Engineer: The target is bacterial translation initiation factor IF-1: MQDSDVPANGTTNNTGSSKDFLEAEGEIVELLPAATFRVRLQNGHEILGHLSGRMRMHRIRLLPGDKVKVQMTPYDLTKGRIIYRF

The starting binder is a nanobody: EVQLQASGGGLVQAGGSLRLSCAASGRITDNSTFAWFRQAPGKEREFVTAIVWIGDITSYTDSVKGRFTISRDNAKNTVYLEMNSLKPEDTAVYYCATLPRLPPPGFRQPEYWDYWGQGTQVTVSS

In silico complex, binder last:
């Protein structure tokens, strides 16, 4: 197995990046422009969520109070991708 | 200056369940992150799961998704790992670890974690 070397200086850490995803469950608090949403997680933490491409293709509409799962990366834990409505 | 005490390991048959506990003493903040790692004989210590204290934001290695659940109890300053549908390949010493901050990129690598508990042995027989 090769080392998980990063390609040329400063470009990206795409190798293995799928392993860095984090997830949380939350609730839609507010609808915002351009299919974005304020999502409240546990302990009152709020993030800015956007619909995943799959949910947009299925024309999913979210309303305040809807329970959702969001996916985030360690680069910015104040923003996430909404990947599922419960 | 956080001390971690892991417990709850044992011997279980394949398909069985165990619950591990990681009790923390010292300061825990909303930005603190906790993880479980495991080390099987002859292998490197590997990431299992993590939880960020604020928001219960979690991450799991693929081989345990759907079977393991990480959680926390604020009142007891304790992190749990509920392990269901255990397999022989889950056999390892399990370690809890913590960071006093949000997880950085690459957080699944053991060298990024500041404080470690002693391990607890989990053995899954076939």
């Amino acid at each position: 197995m090769q080392d998980s070397d990063v390609p040329a200086n400063g470009t990206t850490n795409n190798t293995g990046s799928s392993k860095d995803f984090l997830e949380a469950e939350g609730e839609i608090v507010e609808l915002l422009p351009a299919a974005t949403f304020r999502v409240r997680l546990q302990n009152g933490h709020e993030i800015l969520g956007h619909l995943s491409g799959r949910m947009r293709m299925h024309r999913i509409r979210l309303l305040p109070g809807d329970k959702v799962k969001v996916q985030m990366t360690p680069y910015d834990l104040t923003k996430g991708r909404i990947i599922y409505r419960f | 200056e956080v001390q971690l005490q892991a417990s709850g390991g044992g011997l279980v048959q394949a398909g069985g369940s165990l619950r591990l506990s990681c009790a923390a003493s010292g300061r825990i903040t909303d930005n603190s992150t906790f993880a479980w790692f495991r080390q099987a004989p002859g292998k490197e210590r590997e990431f299992v799961t993590a939880i960020v204290w604020i928001g219960d934001i979690t991450s799991y290695t693929d081989s345990v998704k759907g079977r393991f659940t990480i959680s926390r109890d604020n009142a007891k300053n304790t992190v749990y790992l509920e392990m269901n549908s255990l397999k022989p390949e889950d056999t390892a010493v399990y370690y809890c670890a913590t960071l006093p901050r949000l997880p950085p990129p690459g957080f699944r690598q053991p060298e990024y974690w500041d404080y470690w508990g002693q391990g607890t042995q989990v053995t899954v027989s076939s």

Where do they meet?

Analyst: The site centres on target residues Lys19 to Ala24, flanked by Leu41 to His45 and Met72 to Leu77. The nanobody reaches it mainly through CDR2 and CDR3, numbered here sequentially along the chain. All structures and outcomes are computed predictions, unverified by measurement.

Engineer: Does the nanobody mutation Phe107Asn, in CDR3, weaken binding?

Analyst: Yes, it is predicted to, greatly. Phe107 rests against the target's Asp20, Leu22 and Pro74, and with asparagine no reliable binding pose emerges. A small polar group probably cannot replace the ring on this largely nonpolar patch. The starting design remains the incumbent, the best so far, on which each round builds.

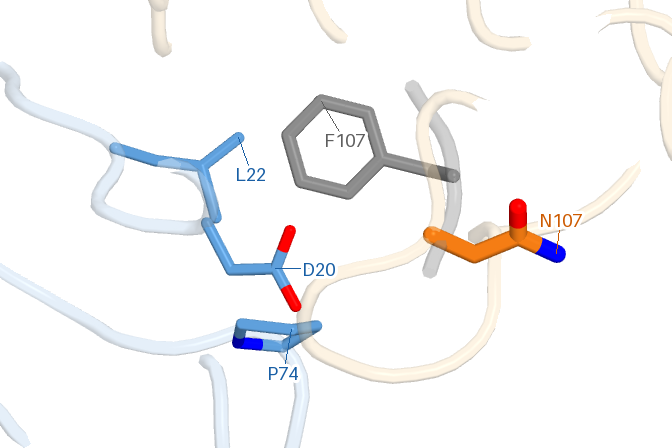
Phe107Asn is overlaid on the earlier pose, with the old side chain gray, the new one orange, and target Asp20, Leu22 and Pro74 blue. In every panel, a dashed line is a polar contact in that particular model; the text follows the consensus of the predictions, so the two can differ.

Engineer: True or false: Leu102His, in CDR3, would boost affinity.

Analyst: False; predicted affinity stays about level. Either side chain touches the target's Leu77, while the binder's Val52 gains a contact there and its Pro103 loses one. That looks like an even exchange, and Leu102 stays.

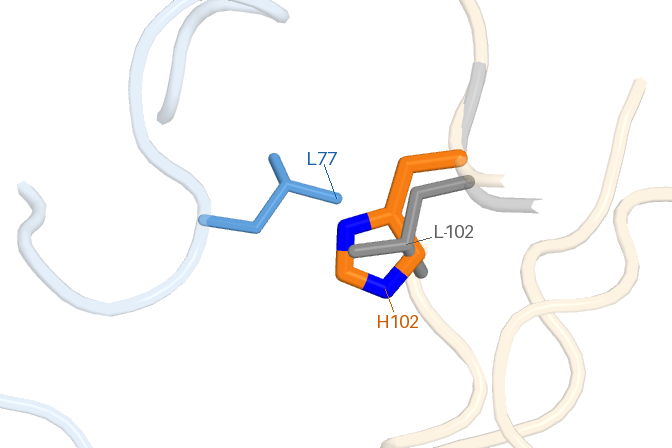
Leu102His is shown beside target Leu77.

Engineer: Is binding gained or reduced with Ser59Leu, in CDR2?

Analyst: Sharply reduced, in the prediction. Ser59 hydrogen-bonds to the backbone of target Phe21 and lies against target Leu22, whereas the variant cannot be placed with confidence. Leucine's side chain cannot make that bond, and its bulk may add to the trouble.

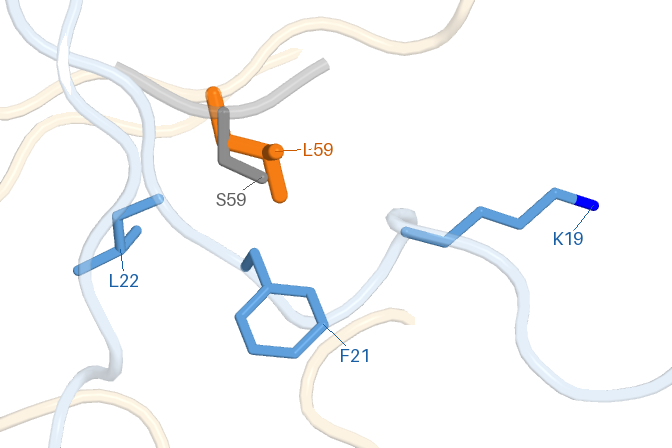
Ser59Leu is shown with target Lys19, Phe21 and Leu22.

Engineer: Does Pro110Ala, in CDR3, weaken binding?

Analyst: No, modelled binding looks unaffected. Neither residue keeps a lasting contact with the target, and the loop seems to manage without proline's rigidity here. The incumbent stands.

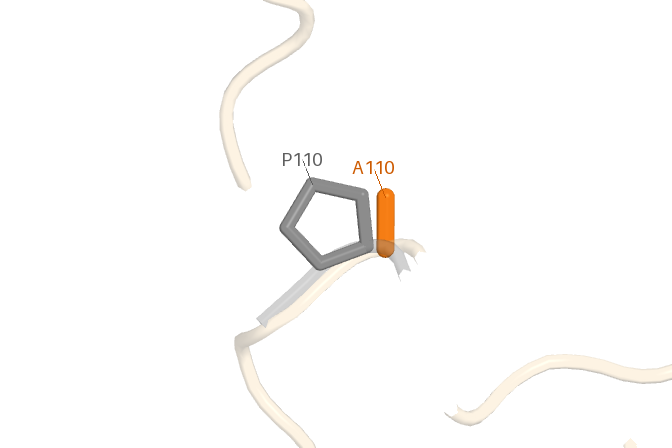
Pro110Ala is shown with no target residue close enough to draw.

Engineer: True or false: Gly55Leu and Ser59Thr in CDR2, with Gly106Leu in CDR3, would boost affinity.

Analyst: False; expected affinity falls steeply, and no convincing pose remains. Gly55 grazes the target around Leu41 to His45, Ser59 bonds to target Phe21, and the backbone of Gly106 bonds to target Asp20. Leucines may crowd these close approaches or distort the loops, but the three effects cannot be separated.

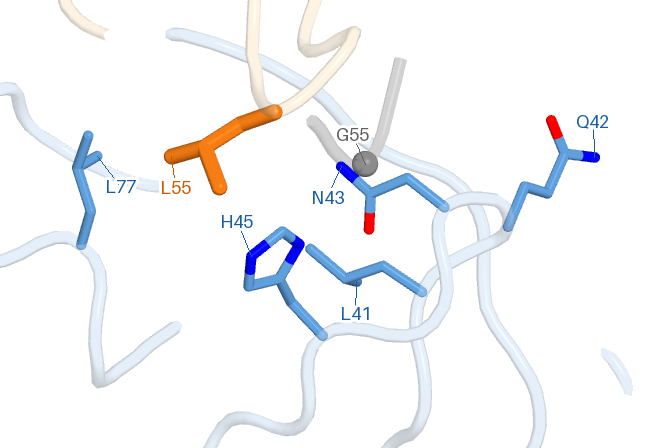
Gly55Leu is shown with target Leu41, Gln42, Asn43, His45 and Leu77.

Engineer: Is binding gained or reduced with Phe107Arg?

Analyst: Predicted binding is much reduced. The ring's packing on target Asp20, Leu22 and Pro74 gives way to an uncertain pose. Arginine could in principle pair with that aspartate, but this result and the asparagine one suggest that nonpolar surface matters more.

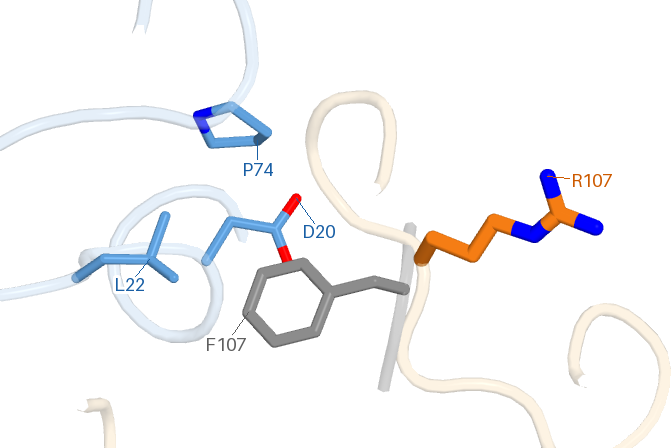
Phe107Arg is overlaid on the earlier pose beside target Asp20, Leu22 and Pro74.

Engineer: Does Ile57Leu, in CDR2, weaken binding?

Analyst: Yes, in the model it does. Isoleucine meets the target's Leu22, Leu41 and Met72; leucine keeps Leu22 and picks up Ala24, but misses the other two. The binder's Ile54 also leaves target His45, and its Pro103 moves from target Leu77 to Leu22. The two side chains are equal in size, so this hydrophobic cluster appears sensitive to where they branch.

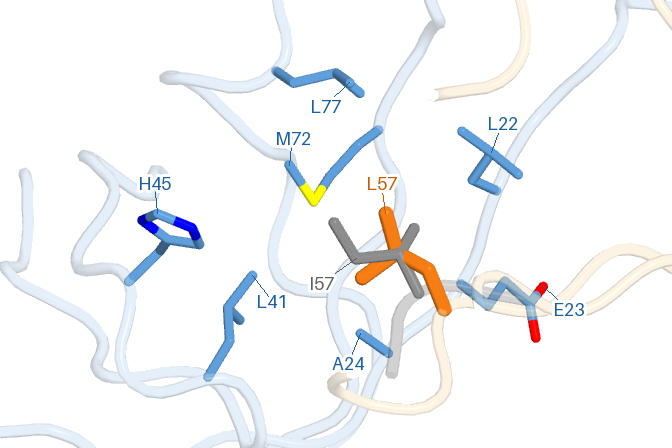
Ile57Leu is shown among target residues including Leu22, Ala24, Leu41 and Met72.

Engineer: True or false: Thr58Tyr, next along CDR2, would boost affinity.

Analyst: True, predicted affinity goes up. Position 58 keeps its backbone-to-backbone hydrogen bond with target Glu23. Tyrosine additionally lies across the target's Glu23 and Ala24 and hydrogen-bonds to its Glu25, so the gain plausibly comes from covering more of that strand. This variant becomes the incumbent.

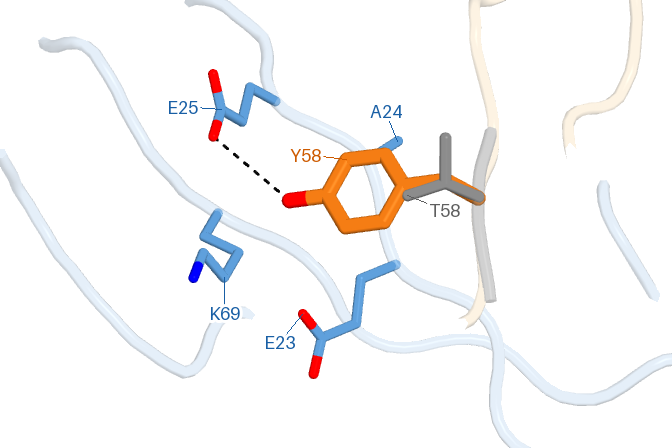
Thr58Tyr is shown with target Glu23, Ala24, Glu25 and Lys69.

Engineer: Is binding gained or reduced with Pro103Trp, in CDR3?

Analyst: Heavily reduced, as modelled. Proline touches target Leu22 and Leu77, tryptophan only Leu22. The binder's Pro105 also loses target Pro74, and its Gly106 loses the bond to target Asp20. A new salt bridge from binder Arg108 to that aspartate does not compensate. Proline probably holds the loop in a shape its neighbours need.

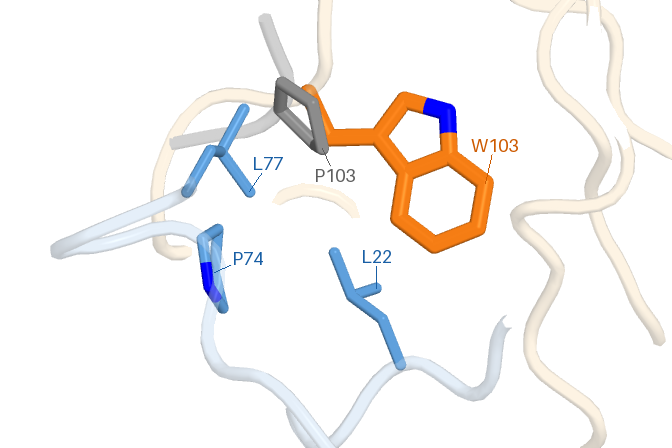
Pro103Trp is shown with target Leu22, Pro74 and Leu77.

Engineer: Does combining Ile57Arg, Tyr58Asn and Phe107Met weaken binding?

Analyst: Yes, the predicted loss is large, with no dependable pose. The old residues cover the target's hydrophobic cluster, its Glu23 strand and its Pro74 patch. Burying a charge at binder position 57 is a plausible cause, though this round does not isolate it.

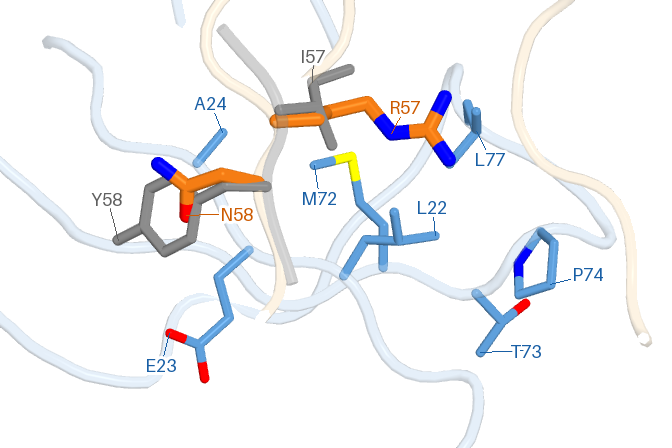
Ile57Arg and Tyr58Asn are overlaid on the earlier pose near target Leu22, Glu23, Ala24 and Met72.

Engineer: True or false: Ser59Asn in CDR2, with Pro105Phe and Phe107Tyr in CDR3, would boost affinity.

Analyst: True, computed affinity rises, and all three join the incumbent. Asn59 gives up serine's contact with target Leu22 but bonds to the target backbone at Lys19 as well as Phe21. Phe105 keeps proline's contacts with target Pro74 and Tyr75 and extends to Gly16, Asp20 and Phe21. Tyr107 preserves the ring's packing and adds a bond to the backbone of target Asp20.

Elsewhere, the binder's Val52 and Ile57 reach target Leu77, its Pro103 trades that contact for a backbone bond with target Tyr75, and its Gly55 loses a backbone bond with target Gln42. Wider packing and new hydrogen bonds may both help, but no single mutation can take the credit.

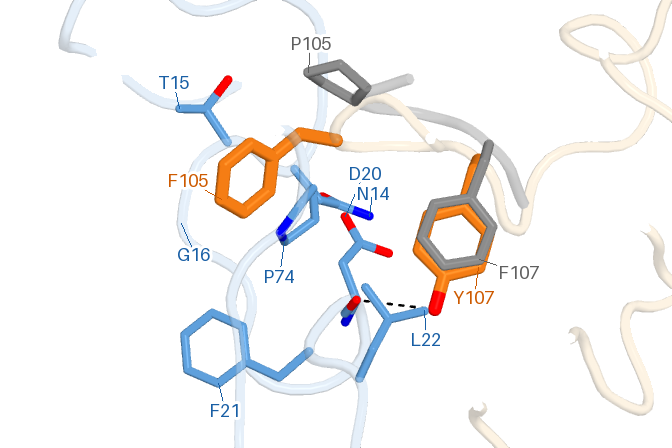
Pro105Phe and Phe107Tyr are shown with target residues including Gly16, Asp20, Phe21, Leu22 and Pro74.

Engineer: Is binding gained or reduced with Asn59Asp?

Analyst: Reduced, by a wide predicted margin. The bonds to the target's Lys19 and Phe21 vanish, and aspartate only brushes Phe21 and Leu22. The pose shifts, costing the binder's Val52 and Pro103 their contacts. Serine and asparagine side chains can donate hydrogen bonds, while leucine and charged aspartate cannot, so this position probably needs a donor.

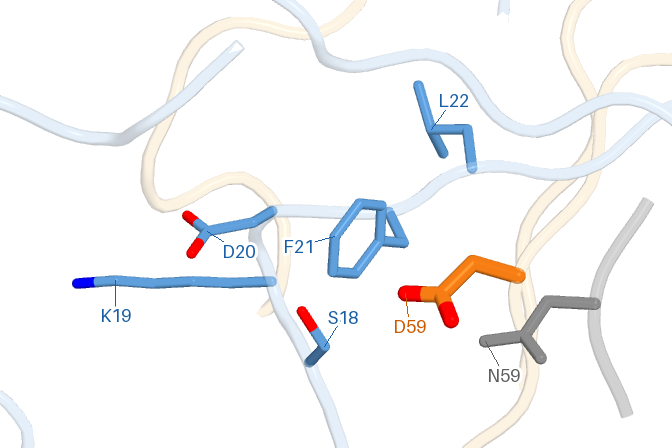
Asn59Asp is shown beside target Ser18 through Leu22.

Engineer: Does Asp56Glu, in CDR2, weaken binding?

Analyst: Yes, it is expected to. Both residues carry the same charge and sit against target Gln42, so the contacts do not explain the drop. Asp56 stays.

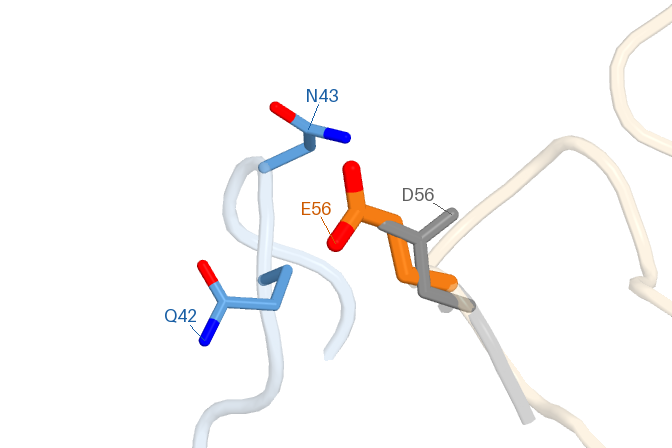
Asp56Glu is shown with target Gln42 and Asn43.

Engineer: True or false: Gly55Thr, Ile57Arg and Tyr107Lys together would boost affinity.

Analyst: False; modelled affinity drops a long way, and the nanobody finds no clear placement. In the incumbent, Gly55 skims the target, Ile57 meets its Leu22, Ala24, Leu41, Met72 and Leu77, and Tyr107 covers its Asp20, Leu22 and Pro74. Charged side chains likely suit those mostly nonpolar surfaces poorly, though threonine may contribute too.

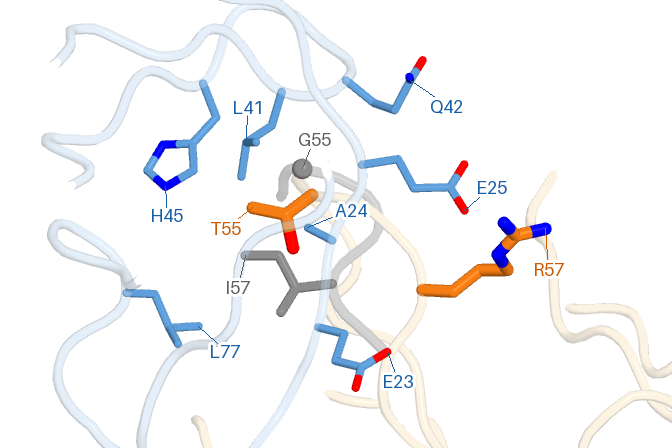
Ile57Arg and Gly55Thr are overlaid on the earlier pose near target Ala24, Leu41, Gln42, His45 and Leu77.

Engineer: Is binding gained or reduced with Trp53Leu, in CDR2?

Analyst: Gained, according to the prediction. The incumbent's tryptophan hardly reaches target Asn43, whereas Leu53 makes a backbone hydrogen bond to it, as Trp53 does in the starting design. Since the bond uses the binder's backbone, the smaller side chain may help indirectly by letting the loop settle. Leu53 is carried forward.

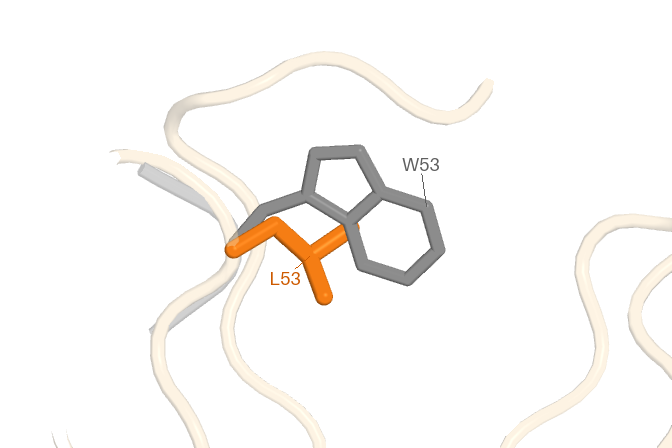
Trp53Leu is shown with no target residue close enough to draw.

Engineer: Does the reversion Tyr58Thr weaken binding?

Analyst: Yes, predicted binding falls. Threonine keeps the backbone pairing with target Glu23 and adds another bond to it, and binder Asn59 gains contact with target Leu22. However, the packing on target Glu23 and Ala24 disappears. Tyr58 has no bond to target Glu25 in this incumbent, which points to the ring's packing as its main advantage.

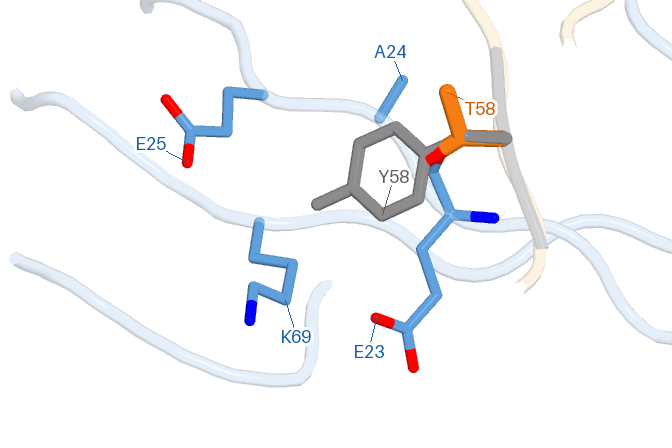
Tyr58Thr is shown with target Glu23, Ala24, Glu25 and Lys69.

Engineer: True or false: Leu99Met, in CDR3, would boost affinity.

Analyst: False; computed affinity is essentially level. Neither of these similar hydrophobic residues engages the target consistently, and the incumbent keeps leucine.

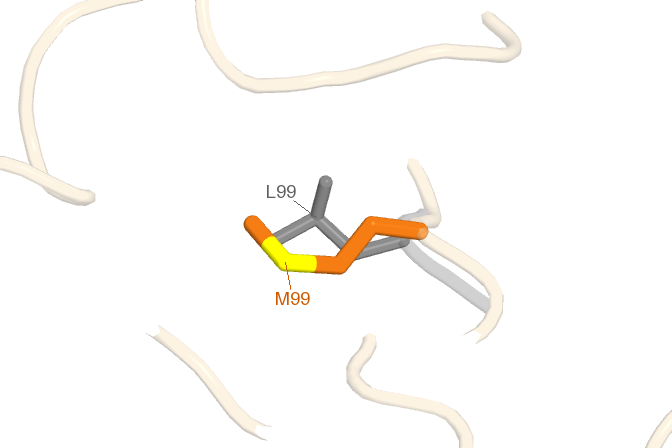
Leu99Met is shown with no target residue close enough to draw.

Engineer: Is binding gained or reduced with Asp56Val, Tyr58Thr and Phe105Ala?

Analyst: Reduced, in the model. Val56 still touches target Gln42, but Thr58 retains only the backbone bond with target Glu23. Phe105's broad footprint shrinks to target Tyr75 alone, and binder Pro103 loses target Leu22. Tyr58Thr is unfavorable by itself, so the cost of removing the ring at 105 remains uncertain.

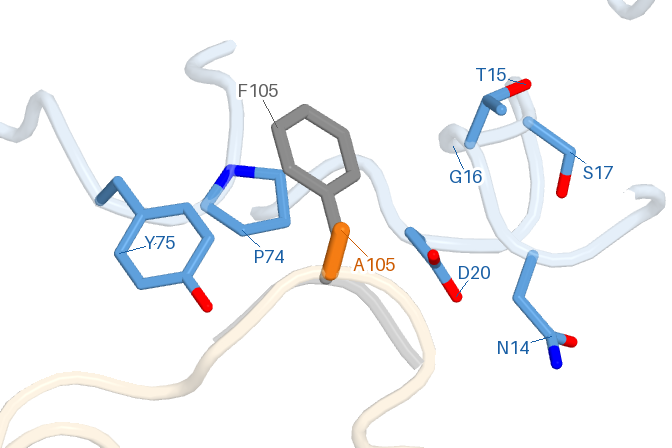
Phe105Ala is shown with target residues including Gly16, Asp20, Pro74 and Tyr75.

Engineer: Which design comes out best overall?

Analyst: The one carrying Trp53Leu, Thr58Tyr, Ser59Asn, Pro105Phe and Phe107Tyr. It is predicted to bind far better than the start, with a confidently modelled interface. Its sequence is: EVQLQASGGGLVQAGGSLRLSCAASGRITDNSTFAWFRQAPGKEREFVTAIVLIGDIYNYTDSVKGRFTISRDNAKNTVYLEMNSLKPEDTAVYYCATLPRLPPFGYRQPEYWDYWGQGTQVTVSS

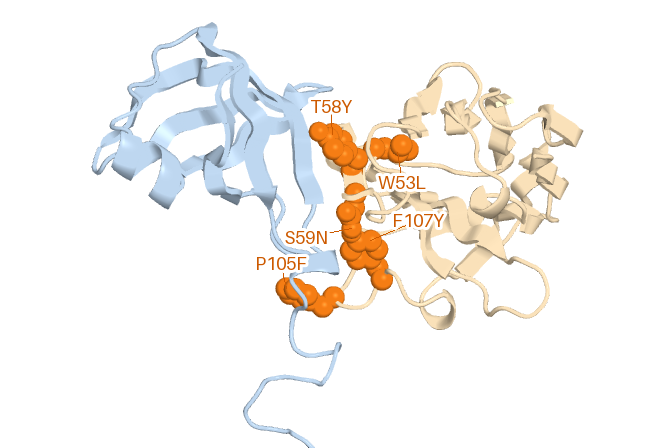
The final complex shows the target in pale blue and the binder in pale orange, with side chains changed from the start as orange spheres.

Engineer: What does this target want from a binder?

Analyst: The predictions favor nonpolar packing around the target's Leu22, bordered by hydrogen bonds to its backbone. In the binder's CDR2, that means isoleucine at 57 for the hydrophobic cluster, tyrosine at 58 along the strand, and a small hydrogen-bond donor such as asparagine at 59. Leucine is preferred to tryptophan at 53, and aspartate to glutamate at 56. In CDR3 they favor proline at 103 and an aromatic ring at 107, with phenylalanine at 105 supported only in combination.

They argue against asparagine or arginine at 107, leucine or aspartate at 59, leucine at 57 and tryptophan at 103. Less directly, they discourage a charge at 57 and bulk in place of Gly55 or Gly106.